How does a binder grip a surface that changes character within a few ångströms? This site sets a polar loop, rich in serine and arginine, beside β-strands that expose greasy side chains and a lysine. Polar groups that give up their water need new partners, while the greasy ones need a close fit.

Our target is a lipoic acid-binding regulatory protein from Thermodesulfobacteriota, possibly a single domain of it: MTDSSADNSTGTPCRPEINYPCIWEYRVIGTDRQRLTEIIMSACEPAVPTIRDGNRSSQGRYCSVNATVEVSSEDMRLAIFARISNNPEIKLVI

We start from this nanobody: QVQLQESGGGLVQAGGSLRLSCAASGSSVIPDVMGWYRQAPGKQREFVAISIDDDGLYAGSVKGRFTISRDNAKNTVYLQMNSLEPEDTAVYYCNVLVLNQQYWGQGTQVTVSA

Here is the predicted structure of the unmutated complex.
Amino acid sequence: MTDSSADNSTGTPCRPEINYPCIWEYRVIGTDRQRLTEIIMSACEPAVPTIRDGNRSSQGRYCSVNATVEVSSEDMRLAIFARISNNPEIKLVI
Amino acid sequence: QVQLQESGGGLVQAGGSLRLSCAASGSSVIPDVMGWYRQAPGKQREFVAISIDDDGLYAGSVKGRFTISRDNAKNTVYLQMNSLEPEDTAVYYCNVLVLNQQYWGQGTQVTVSA
């Protein structure tokens, strides 16, 4: 018998299925590239992400850092996302 | 609950232009961040541009060709896309950050023919 996930909203689009394990990319926006890198490295432990510098904003206030890491499950993917996004130095993570 | 409606997608020849719009409704506050992402078939969703404060951040592949802007009175973000290339073909998604919550639109198709 199948377990169905709870669906508490009508009309909410379903996300495409993600097959694990996979290489997942996080895009992290903030003001200090070195700090973004440190936060990402810590959030991914014990996994080691590949970090690539992204662009600066037009006025130079913001920068992005791209991180790719192998994620073995949705729980891992969401946990890394939460650890990054909950840090107050992070403006946005995707 | 914030709801997003994208519009302005369509079919255009290479070298052409399109202007995407995304209106946010159901929010009592101006979104902190508004932006655009895109997903081509078989690829992960890719960052395009965000409007943050009075600043804009662009992916390298679109810098100089795309311009993001917003109208806070209408809670609407725009993406002016110039010099379109076939590689810009994708579903474009609006994203907004309101009170630390991210919201996504349903997407609008942009197709650029050679």

Every structure and binding effect here is a model prediction, not an experimental finding. Numbering runs sequentially along each chain, without an antibody scheme. Substitutions are always in the nanobody, and each round is built on and compared with the best design so far, the template.

We begin with Q102F in CDR3, where the glutamine rests on target L92 and hydrogen-bonds to the V93 backbone. The variant shows essentially unchanged predicted binding, so the template stays. Phenylalanine keeps the L92 contact but cannot make the hydrogen bond. The pose shifts and binder D53 gains a salt bridge with target K91, perhaps compensating.

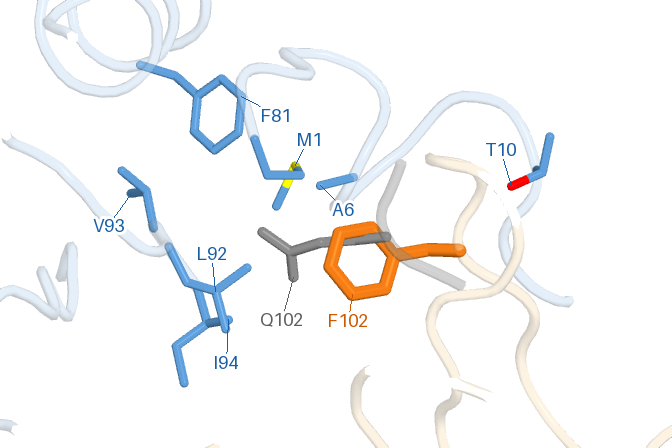
Q102F near target F81, L92, V93 and I94, with the old side chain gray, the new one orange and target residues blue. These views use one predicted model apiece and draw its polar contacts as dashes; only those that persist from model to model count as bonds in the text.

Next is D32S/D55V. D32, in CDR1, forms a salt bridge with target K91. D55, in CDR2, nestles into the target loop, hydrogen-bonding to S57 and the backbone of S58, Q59 and R61. The variant is predicted to be a far weaker binder and cannot be placed reliably. Valine offers the loop no hydrogen bonds and serine has no charge, so either could be responsible.

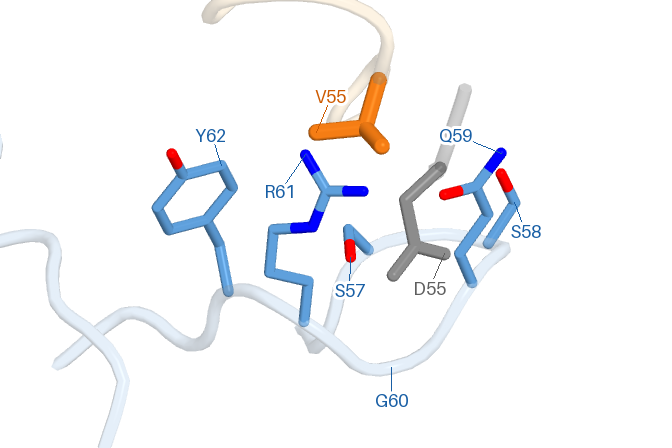
D55V beside the target loop from S57 to Y62.

I52A/D55E lengthens that aspartate and trims an isoleucine lying against target Y62 and K91. In terms of modelled binding, this is a large step backward, with no dependable pose. Glutamate keeps the charge but may overreach, while alanine may leave a gap.

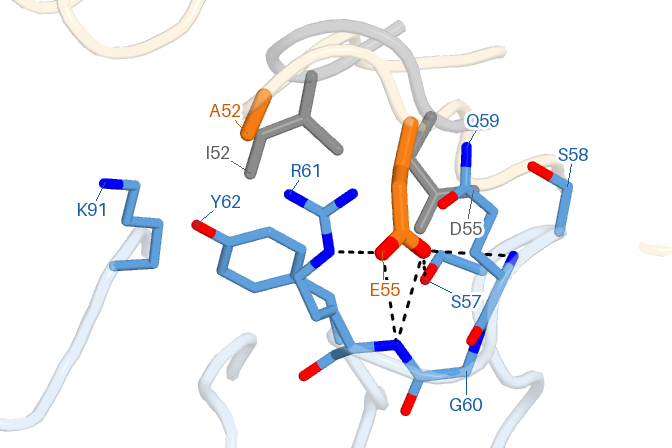
I52A/D55E with the target's S57–Y62 loop and K91.

D53S/D55N changes the loop-bound aspartate and another that hydrogen-bonds to target Y62. The pair is likely very detrimental to binding, and the complex is again uncertain. Asparagine nearly preserves aspartate's shape, hinting that charge matters, although the serine confounds that reading.

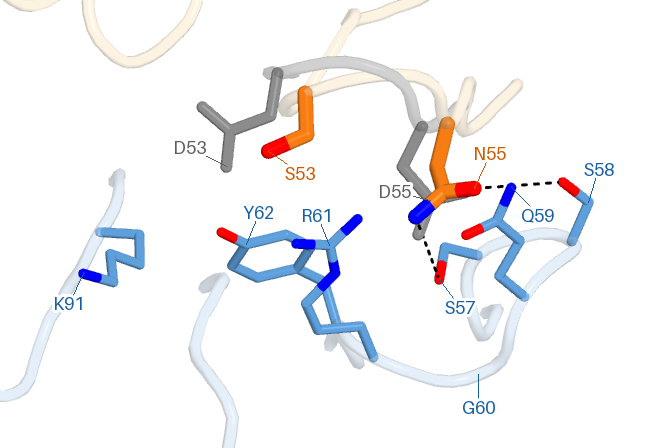
D53S/D55N with target S57–Y62 and K91.

D55L/L57H pairs the same aspartate position with a leucine that covers target I29, N55, R56 and S57. On this prediction, binding would be much weaker, and no convincing pose emerges. Plausibly we have put grease where hydrogen bonds are needed, and a polar ring where grease fits.

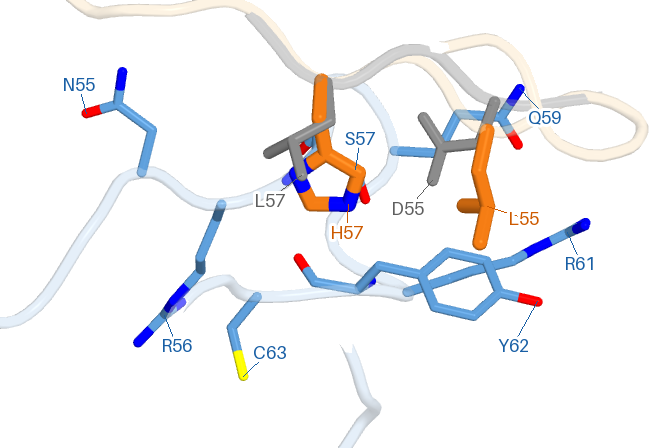
D55L/L57H laid onto the template's pose, near target N55, R56, S57, Q59 and R61.

Now D53F, on its own, replaces the hydrogen-bond partner of target Y62. Predicted affinity falls sharply, and the nanobody's placement becomes unclear. This time one substitution suffices: a bulky, nonpolar ring apparently suits this spot poorly.

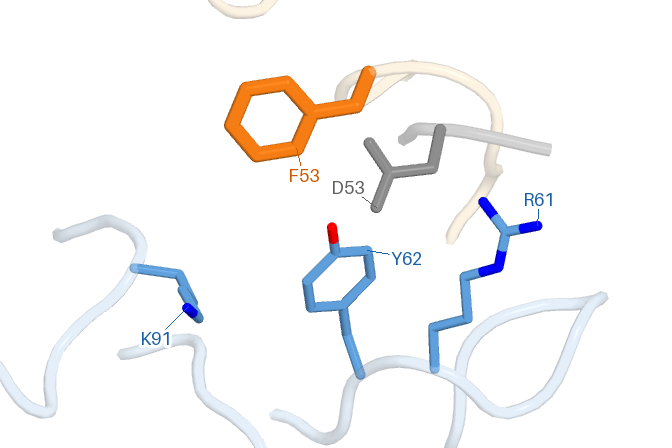
D53F near target R61, Y62 and K91.

I50F/D53Y alters that same partner of Y62, plus an isoleucine touching target I29. The variant shows reduced predicted binding. In a shifted pose, F50 meets target I94 and Y53 meets L92, while binder I52 leaves Y62. The rings seem to find greasy partners at the expense of the original fit.

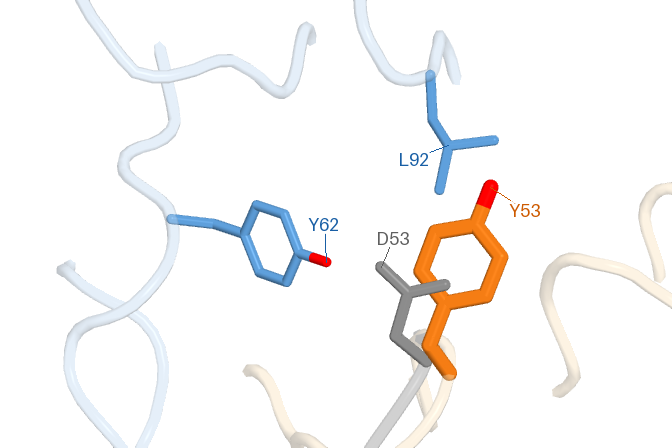
D53Y with target Y62 and L92, the old binder laid onto the new pose.

Back in CDR3, L97K replaces a leucine resting on target L92. The variant is predicted to be a stronger binder and becomes the template. Lysine hydrogen-bonds to the backbone of target K91, while binder V33 gains contact with K91 and binder D55 with Y62. A long, flexible donor probably suits an exposed carbonyl at the strand's edge.

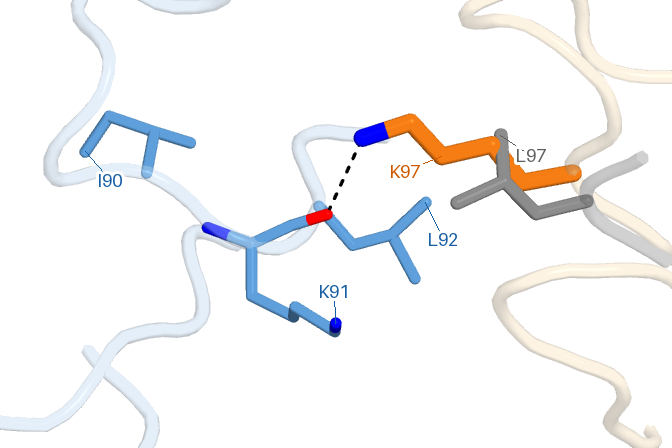
L97K beside target I90, K91 and L92.

D55Q/L57T changes both the aspartate within the target loop and the leucine over target I29. For predicted binding, it is a major step backward, leaving the pose unresolved. Glutamine lacks the charge and threonine covers less surface, and either may hurt.

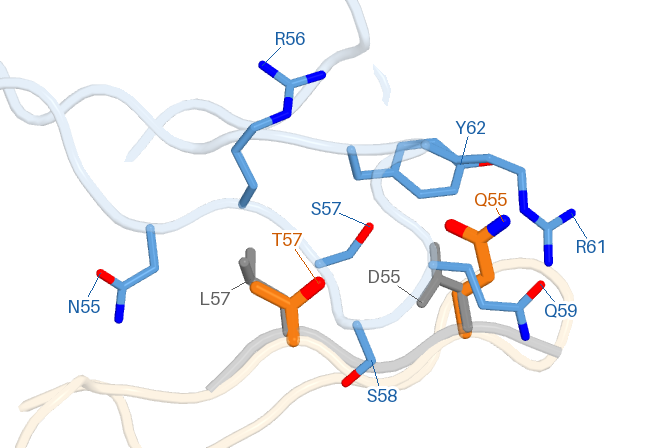
D55Q/L57T laid onto the template's pose, near target N55–Q59, R61 and Y62.

Consider D54G/Y103T. D54 makes a salt bridge with target R61 and a backbone hydrogen bond to Q59; Y103 has no steady target contact. The pair is likely neutral for binding, and we keep the template. Glycine retains the backbone bond, and binder D53 gains a salt bridge with target K91. The bridge to R61 thus looks dispensable, or at least replaceable.

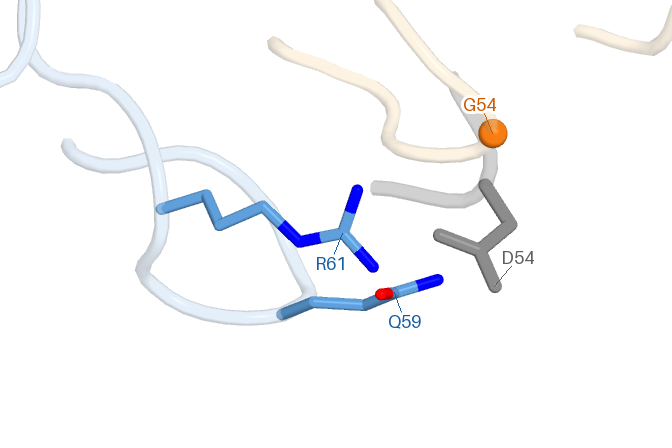
D54G with target Q59 and R61.

L57Y/Y103R changes the leucine between target I29 and the loop, together with that noncontacting tyrosine. On this prediction, binding would be far weaker, with no trustworthy pose. A rigid ring may crowd position 57, though the arginine could act indirectly.

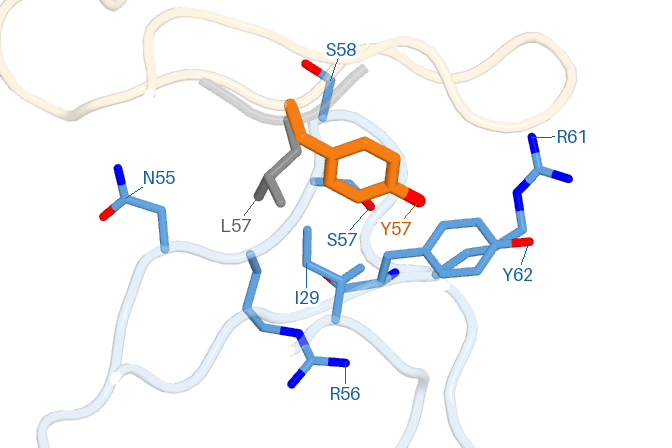
L57Y laid onto the template's pose, among target I29, N55–S58, R61 and Y62.

D55Q/A59T combines the loop-bound aspartate with an alanine that grazes target N55. Affinity is computed to be reduced. Threonine still only grazes N55. Glutamine hydrogen-bonds to target S57 and the backbone of Q59 and G60, but misses the S58 and R61 backbone, and binder D54 loses its bond to Q59. The longer amide seems an incomplete mimic of aspartate.

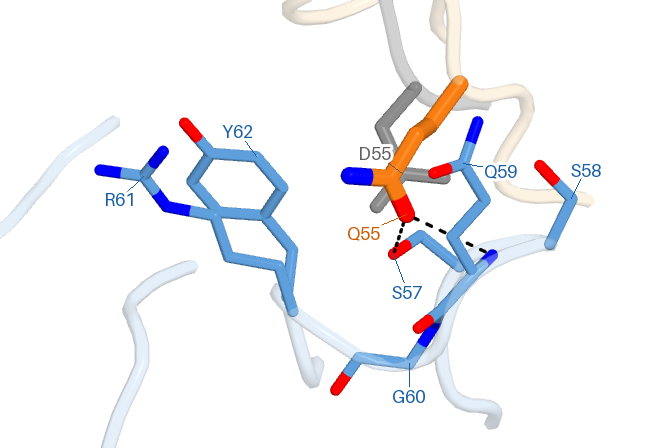
D55Q against target S57–Y62.

D55Y/Y103G again takes the aspartate in the loop and the tyrosine without steady contacts. The variant shows greatly reduced predicted binding. The pose shifts, and Y55 lies against target I29, R56, S57 and Y62 without the aspartate's hydrogen bonds. Binder D54 and G56 lose backbone bonds too, suggesting that the ring pries the loops apart.

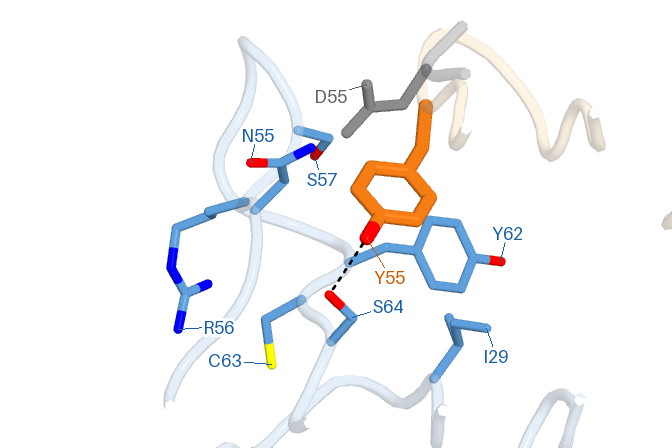
D55Y near target I29, N55–S57 and Y62–S64, the old binder laid onto the new pose.

In G56T/L57M, the glycine bonds through its backbone to target S58, and the leucine covers I29 and N55 through S57. This variant is expected to be a stronger binder, and we carry both substitutions forward. Threonine keeps the backbone bonds and adds a side-chain hydrogen bond to S58. Methionine keeps the leucine's contacts and reaches target Y62, C63 and S64, presumably because it is unbranched and flexible. Binder D53 also bridges to target K91. We cannot divide the credit.

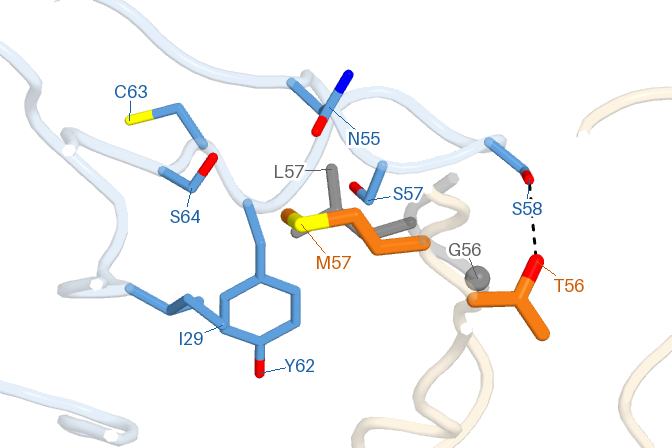
G56T/L57M with target I29, N55, S57, S58 and Y62–S64.

N95F/Q102L changes an asparagine that brushes target L92 and the glutamine bonded to the target's V93 backbone. In terms of predicted binding, it is an improvement, giving us a new template. F95 settles onto target L92 and I94, while L102 gives up the hydrogen bond and only skims F81 and L92 through I94. Covering this hydrophobic patch probably helps, though neither substitution is tested alone.

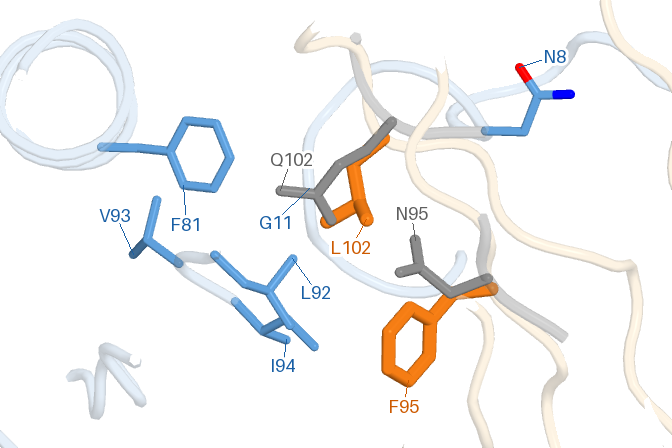
N95F/Q102L near target F81, L92, V93 and I94.

D55Y, by itself, replaces the aspartate bonded to target S57 and the loop backbone. It is likely to be strongly detrimental to binding. Tyrosine merely leans on target R61 and Y62, while binder D54 and T56 lose hydrogen bonds to Q59 and S58. The aspartate apparently holds its neighbors in place as well.

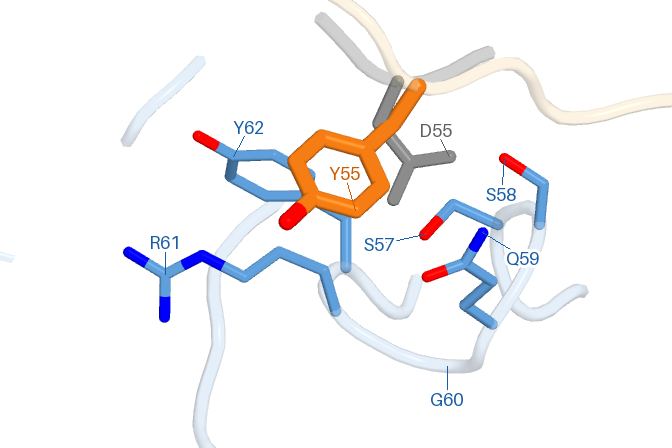
D55Y beside target S57–Y62.

L102Y/Y103D replaces the leucine skimming the hydrophobic patch and its noncontacting neighbor. On this prediction, binding would be weaker, so the template stands. Y102 presses against target F81, L92 and V93 and restores a hydrogen bond to the V93 backbone. These contacts do not explain the loss; the aspartate might unsettle CDR3.

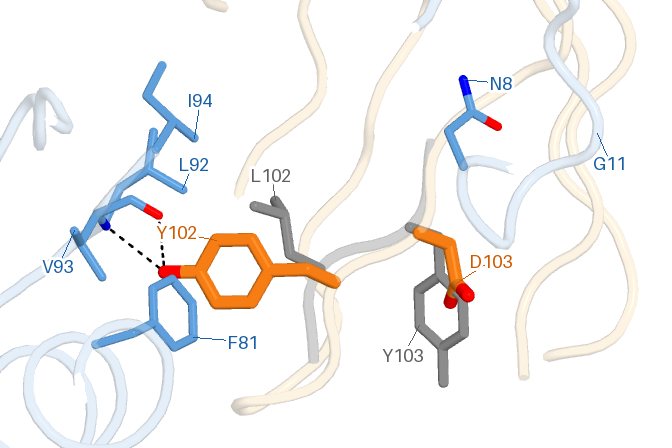
L102Y/Y103D near target N8, G11, F81 and L92–I94.

The best design overall carries G56T/L57M/N95F/L97K/Q102L, with a confidently modelled interface and far better predicted binding than the start: QVQLQESGGGLVQAGGSLRLSCAASGSSVIPDVMGWYRQAPGKQREFVAISIDDDTMYAGSVKGRFTISRDNAKNTVYLQMNSLEPEDTAVYYCFVKVLNQLYWGQGTQVTVSA

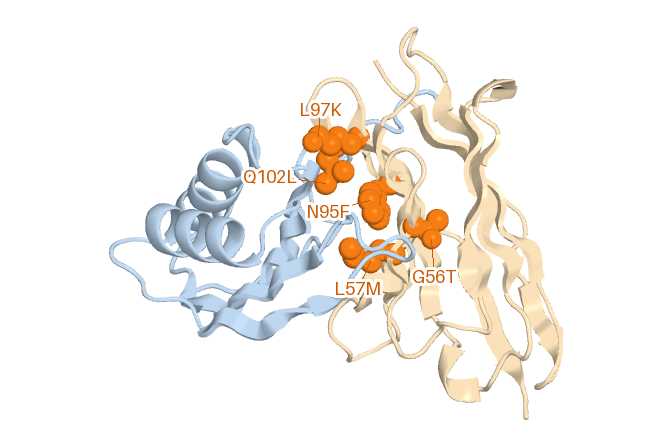
The final complex, target pale blue and binder pale orange, with side chains that differ from the start as orange spheres.

So what does this target want? At its polar loop, the predictions favor a short carboxylate at binder position 55, followed by a small hydroxyl at 56 and a flexible hydrophobic chain at 57. Around target K91 and Y62, they favor keeping binder D32, I52 and D53, with a lysine at 97 reaching the target backbone. Over target L92 and I94, they favor hydrophobic cover from binder F95, accompanied by L102 and framework Y37 and W104. The side chain at 54 appears more negotiable. They argue against rings at 53 or 57, though the evidence at 57 comes only from paired substitutions, and above all against replacing D55: every variant that does so is predicted to bind more weakly.